# Editing a nanobody against a DUF4440 protein

Our target was a DUF4440 domain-containing protein from Alphaproteobacteria.

Target sequence: MSDLRAELDAWCQSYVAAFNKEDADAIAAHWTFPAVTTQKGRSFAFKSAEHFAKNTGLLLGFYRAQRVHRVERRIEDVLSLHRDAVSMTVADAMFTDDGTEIVHWQAAYVLQRIDGQWKAVMAVADGETDAWAAHGTPLGG

Starting nanobody, numbered sequentially along its chain: EVQLVESGGGLVQAGGSLRLSCVASGIDSDLDFAAWYRQPPGNERDWVATIRQGATAYADSVKGRFTVSRDNAKNTLYLQMNSLEPEDTATYYCWDVWGDIWGQGTLVTVSS

Predicted structure:
């Protein structure tokens, strides 16, 4: 149904806008807690928005050191798991201020609708992890 | 349970070098996303360096002098500190960003 896709598009646009403003608290507001991210066969739990935002703040600093200016996200696929739960795959890319692509990857999220709003509860981060590993070299300024 | 232990601090003359180590123990810590912070006497904890997936970032005050690195086989994070200045005097902390786990710190004192 187009309402679901529109809601998920809005979530993605809001999420990317928060990243592009380097607003760690706004990014964390897109999640419900406890939440989990996974990569390389390991799980990492975040107990609170405060914990998540602190982690995100370091990540934003890393992106800045890599000269990331803009993040783009596009939904690739949506699987309805329940009326209030989806899994969603996205294609993400990061660009410099002159428009040069730095990295791109695919990611996955599990989202729940809570009080009328979609919140992430889980993300699969292997795609981003692999992209940065392949990009590889020192970030240093 | 995951535990981080920093070592390698001590007293060093200005212009000298030290190598700090942060050893992770526990099944699931890999220090794949980790950072060094420092707390100068009487001040707040300041970010020093980050490593994520082999890529690194540094605070402006330490660029070119400090190098963060990781030894996968030993599950150990290092901070090589060269050309030390009295302003580098601080307790240095290792932080496992994914796990939100801090070590207890190691004191570095740089004398003039």
């Amino acid at each position: 149904m187009s309402d679901l896709r529109a809601e998920l598009d809005a979530w993605c646009q809001s999420y990317v806008a928060a990243f592009n403003k380097e607003d760690a608290d706004a990014i964390a507001a897109h999640w419900t807690f406890p939440a989990v991210t996974t990569q390389k066969g390991r799980s990492f739990a975040f107990k609170s928005a405060e914990h998540f935002a602190k982690n995100t703040g370091l990540l934003l600093g890393f992106y800045r050191a890599q000269r990331v200016h803009r993040v783009e996200r596009r939904i690739e696929d949506v699987l309805s798991l329940h009326r209030d739960a989806v899994s969603m795959t996205v294609a993400d890319a990061m660009f410099t201020d002159d428009g040069t692509e730095i990295v791109h990857w695919q990611a996955a999220y599990v989202l729940q609708r809570i009080d009328g709003q979609w919140k992430a509860v889980m993300a699969v981060a292997d795609g981003e992890t692999d992209a940065w590993a392949a990009h590889g070299t020192p970030l240093g300024g | 349970e995951v535990q981080l232990v920093e070592s390698g601090g001590g007293l060093v003359q200005a212009g000298g070098s030290l190598r700090l180590s942060c050893v992770a123990s526990g099944i699931d810590s890999d220090l794949d996303f980790a950072a060094w912070y420092r707390q100068p006497p009487g001040n707040e904890r300041d970010w020093v360096a980050t490593i994520r997936q082999g890529a690194t970032a540094y605070a402006d005050s330490v660029k070119g002098r400090f190098t963060v690195s990781r030894d996968n086989a030993k599950n150990t994070l290092y901070l090589q500190m060269n050309s030390l200045e009295p302003e580098d005097t601080a307790t240095y902390y290792c932080w496992d960003v994914w796990g939100d786990i801090w070590g207890q710190g190691t004191l570095v004192t740089v004398s003039s």

Nothing here was measured: all structures and binding effects were computed predictions.

## 1. Ser29Asn

We began in the binder's CDR1 with Ser29Asn, which left predicted binding essentially unchanged. A small hydroxyl side chain became an amide, but neither version could be placed reliably on the target, so we had no contacts to compare. The starting design remained our reference, the best design so far.

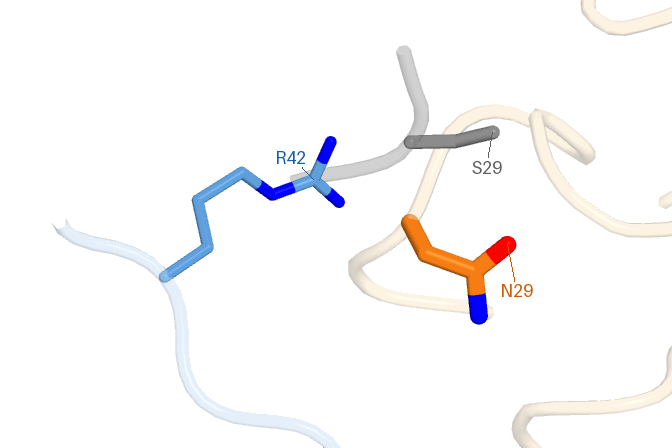
Ser29Asn near target Arg42, with the old side chain in gray, the new one in orange and the target in blue. Throughout, dashed lines are the polar contacts of just the one model drawn; the description keeps to bonds found in a majority of the models.

## 2. Asp28Glu

Next door, Asp28Glu ranked about level with the reference and was not kept. The edit preserved the negative charge and extended its reach by one carbon, but the binding arrangement stayed uncertain.

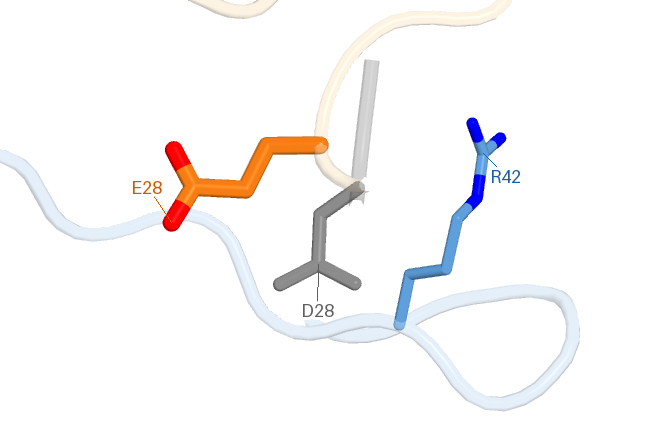
Asp28Glu, shown with target Arg42.

## 3. Asp30Tyr

With Asp30Tyr, also in CDR1, the ranking hardly moved. Trading an acid for an aromatic ring was a bigger chemical step, yet it produced no dependable model of the complex, and the reference stood.

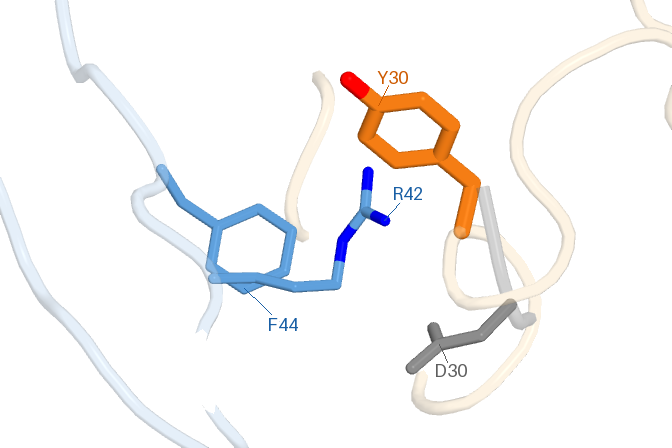
Asp30Tyr beside target Arg42 and Phe44.

## 4. Arg52Tyr

In CDR2, Arg52Tyr improved predicted binding. For the first time we had a credible pose, in which the new tyrosine lay against target Leu59, Phe62 and Trp132. Notice the chemistry of that patch: a leucine and two aromatics. It plausibly suited a neutral ring better than a long, charged arginine, although we had no reliable arginine contacts for comparison. This variant became the reference.

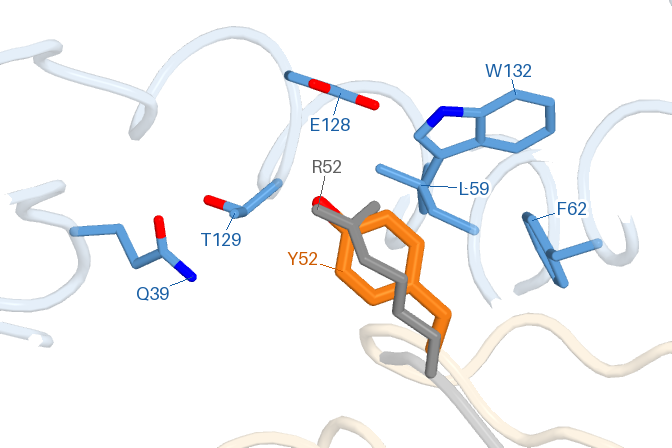
Arg52Tyr among target Gln39, Leu59, Phe62, Glu128, Thr129 and Trp132.

## 5. Ser29Thr

Back in CDR1, Ser29Thr made no clear difference to the ranking. Serine only grazed target Arg42, and threonine did the same. The extra methyl group apparently found nothing useful to touch, so serine stayed.

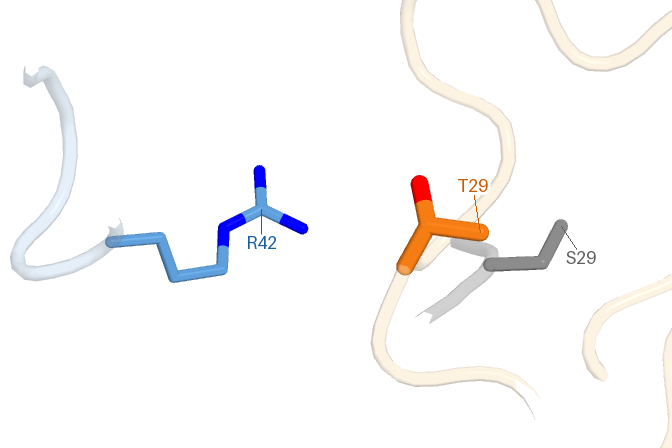
Ser29Thr next to target Arg42.

## 6. Ala35His

The Ala35His variant ranked lower and was dropped. In the reference, this CDR1 alanine rested against target Leu58; with histidine, the binder's placement became uncertain. One reasonable reading was that a polar ring did not fit where a methyl group had met the leucine.

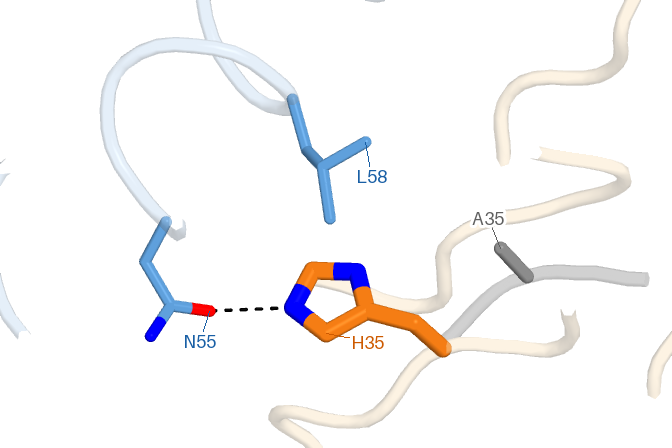
Ala35His with target Asn55 and Leu58.

## 7. Ala55Gly

Predicted binding was reduced by Ala55Gly in CDR2. The alanine had touched target Phe62, whereas the glycine variant had no trustworthy pose. Removing the methyl group may have cost a small hydrophobic contact, loosened the loop, or both. Alanine was retained.

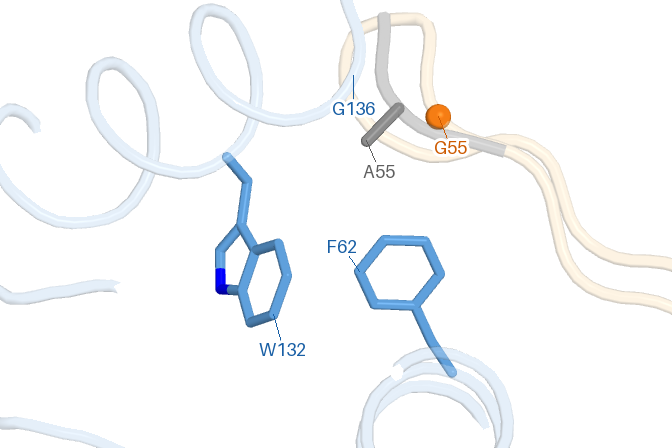
Ala55Gly near target Phe62, Trp132 and Gly136.

## 8. Trp98Thr

In CDR3, Trp98Thr ranked about the same as the reference. Tryptophan had contacted target Gln39, Phe44 and Phe46, while threonine reached only Phe44. Binder Ala35 also lost its contact with target Leu58. We might have expected a penalty from those losses, and the contacts did not explain its absence. The reference kept Trp98.

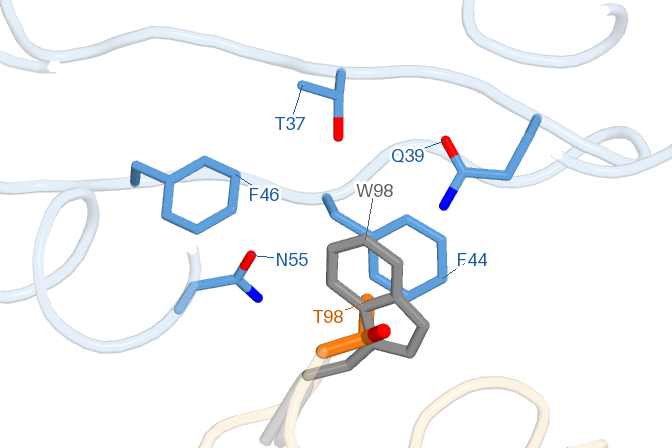
Trp98Thr among target Thr37, Gln39, Phe44, Phe46 and Asn55.

## 9. Ala57Phe

Ala57Phe, in CDR2, lowered the ranking. Phenylalanine kept alanine's contact with target Phe62 and added target Ala65, but the binder shifted. Its Ala35 left target Leu58, its Tyr52 left target Trp132, and its Gln53 lost a hydrogen bond to target Lys40. Making room for the ring seemed to cost more across the interface than it gained locally, and the edit was discarded.

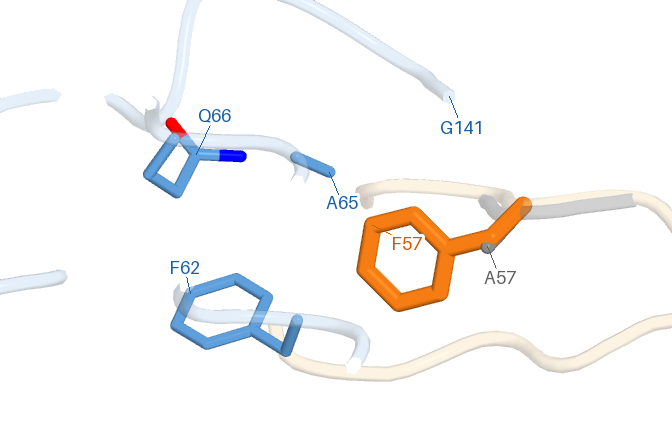
Ala57Phe with target Phe62, Ala65, Gln66 and Gly141, the old binder superimposed on the new pose.

## 10. Gln53Met

The CDR2 edit Gln53Met greatly improved predicted binding. Glutamine had hydrogen-bonded to target Lys40 and touched Thr129. Methionine gave up that bond and nestled against target Lys40, Thr129, Trp132 and Ala133. Elsewhere, binder Tyr52 gained a hydrogen bond to target Glu128, and binder Trp98 exchanged target Phe46 for Thr129.

Why might that trade have paid? A hydrogen bond near the surface competes with water, while a flexible, nonpolar methionine can mould itself to a tryptophan ring and a lysine's carbon chain. That broader fit, along with the neighbouring adjustments, probably drove the gain. The reference now carried Tyr52 and Met53.

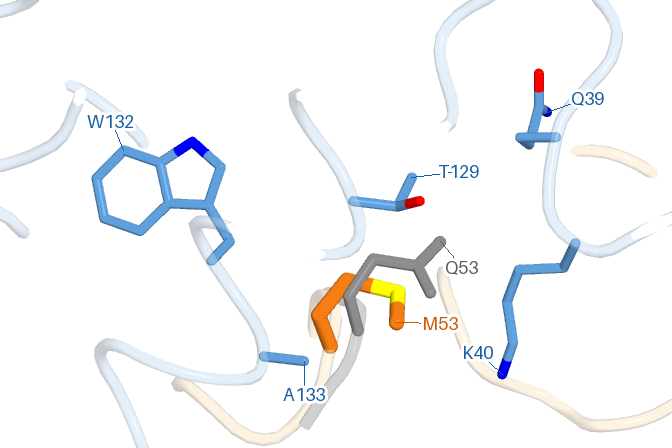
Gln53Met among target Gln39, Lys40, Thr129, Trp132 and Ala133.

## 11. Trp98Tyr

Against this new reference, Trp98Tyr ranked far lower and was rejected. Tryptophan had spanned target Gln39, Phe44 and Thr129; tyrosine held only Phe44. Binder Tyr52 picked up packing against target Glu128 and Thr129 but lost its hydrogen bond to Glu128. Remember that threonine had been tolerated here earlier. The large indole ring may have become more valuable once Met53 was present and the surrounding contacts had changed.

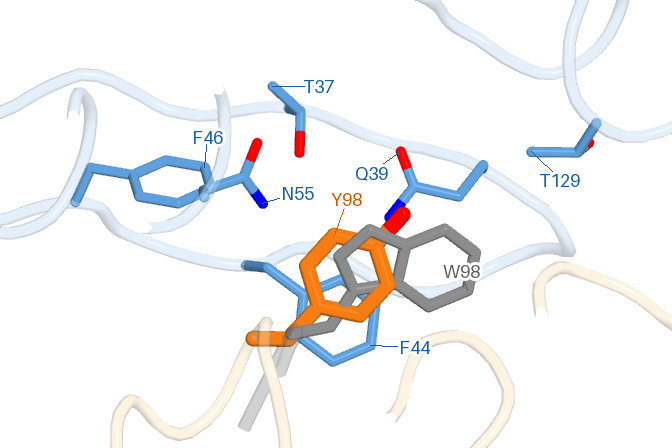
Trp98Tyr with target Thr37, Gln39, Phe44, Phe46, Asn55 and Thr129.

## 12. Thr56Gln

Predicted binding was roughly unchanged by Thr56Gln in CDR2. Both residues made a backbone hydrogen bond to target Gln66, which probably explained why the side chain mattered so little. Threonine remained.

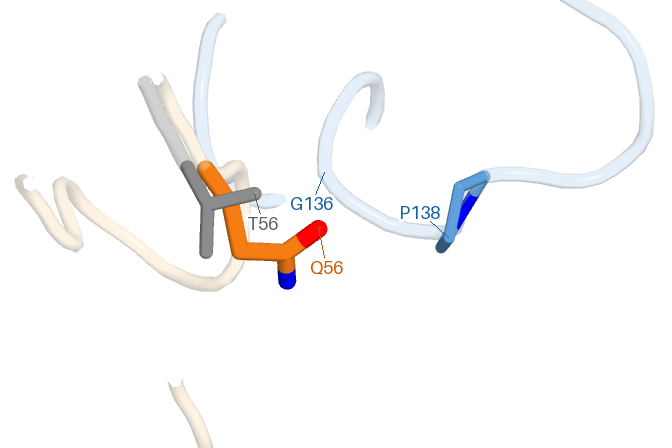
Thr56Gln near target Gly136 and Pro138.

## 13. Trp98Val

Trp98Val sharply reduced predicted binding. Valine retained target Phe44 but missed Gln39 and Thr129, and the hydrogen bond from binder Tyr52 to target Glu128 disappeared again. In this background, neither a smaller aromatic nor a compact hydrophobic residue could stand in, suggesting that tryptophan's reach mattered. Trp98 stayed.

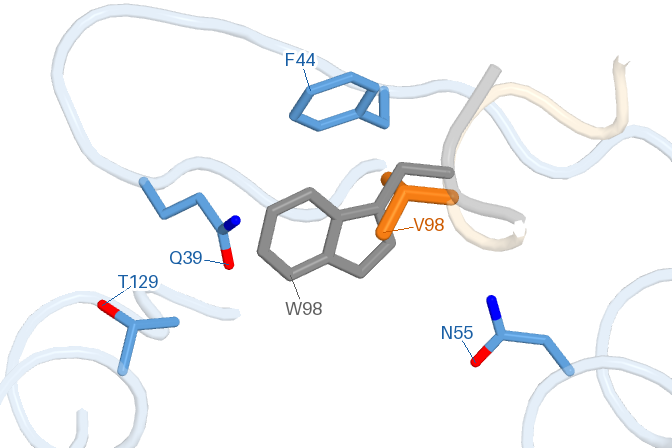
Trp98Val beside target Gln39, Phe44, Asn55 and Thr129.

## 14. Ala57Leu

The Ala57Leu variant fell far below the reference and was set aside. Where alanine had sat against target Phe62, leucine left us without a reliable complex. Together with the phenylalanine result, this pointed to limited room, even for a hydrophobic side chain.

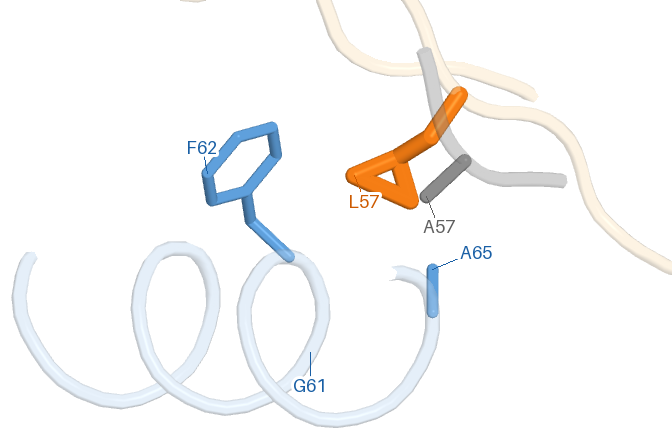
Ala57Leu with target Gly61, Phe62 and Ala65.

## 15. Ala55Asp

With Ala55Asp, predicted binding was much reduced, so the reference held. Alanine's contact with target Phe62 gave way to an uncertain pose. A carboxylate is costly to strip of water beside a nonpolar ring. Since glycine had also ranked lower, the position appeared to favor a small nonpolar side chain.

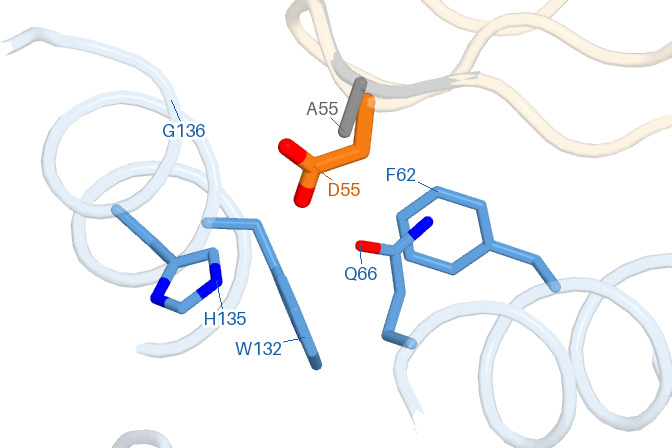
Ala55Asp with target Phe62, Gln66, Trp132, His135 and Gly136, the variant superimposed on the earlier design's pose.

## 16. Ser29His

Ser29His, in CDR1, ranked higher and became the reference. Serine had merely brushed target Arg42, whereas histidine settled against target Phe44. Binder Trp98 also gained contact with target Lys40, although binder Asp30 lost its salt bridge to target Arg42. The ring plausibly reached an aromatic surface that threonine had not; asparagine, tried before there was a reliable pose, offered a less direct comparison.

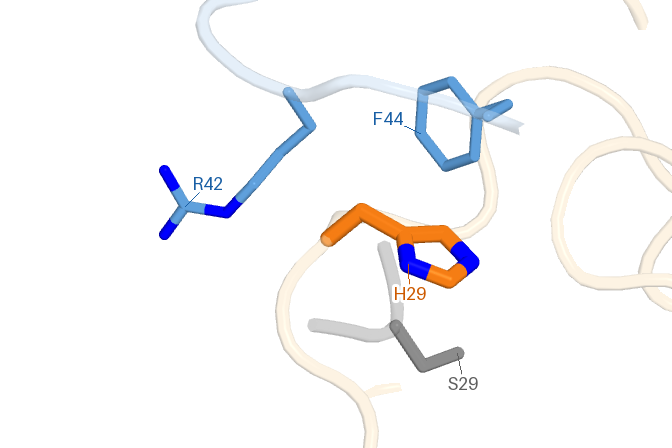
Ser29His beside target Arg42 and Phe44.

## What the predictions favored

The best design combined Arg52Tyr, Gln53Met and Ser29His. It ranked far higher than the start and had a confidently predicted interface.

Final sequence: EVQLVESGGGLVQAGGSLRLSCVASGIDHDLDFAAWYRQPPGNERDWVATIYMGATAYADSVKGRFTVSRDNAKNTLYLQMNSLEPEDTATYYCWDVWGDIWGQGTLVTVSS

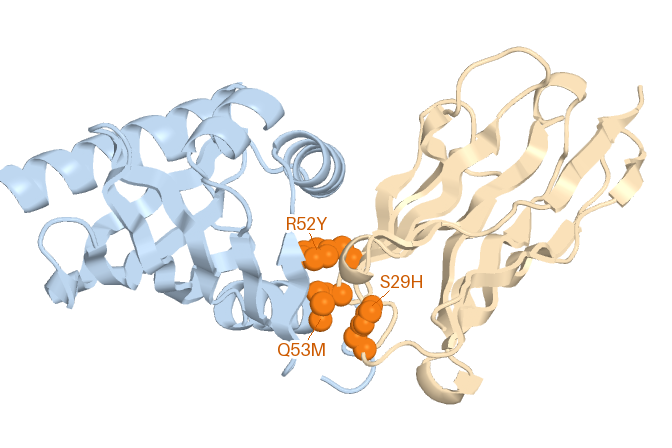
The whole final complex, with the target in pale blue, the binder in pale orange and the side chains changed from the start as orange spheres.

So what did this target want? The predictions favored large aromatic or flexible nonpolar side chains where there was room. In CDR2, binder Tyr52 covered target Leu59, Phe62 and Trp132 while hydrogen-bonding to Glu128, and binder Met53 fitted against target Lys40, Thr129, Trp132 and Ala133. Around target Phe44, they favored the rings of binder His29 and Trp98, the latter also reaching target Gln39, Lys40 and Thr129.

Target Leu58 formed another hub, surrounded by binder Phe33, Ala35, Trp47, Thr50, Trp95 and Val97, though only Ala35 was varied. Binder Asp28 and Asp32 made salt bridges to target Arg42 and Lys40, respectively, while binder position 56 contributed a backbone hydrogen bond and accepted either threonine or glutamine.

The predictions disfavored bulk at binder positions 35 and 57, glycine or aspartate at 55, and the smaller replacements tried for Trp98 once Met53 was present. Where binder positions 35, 55 and 57 met the target helix bearing Leu58 and Phe62, they favored keeping alanine.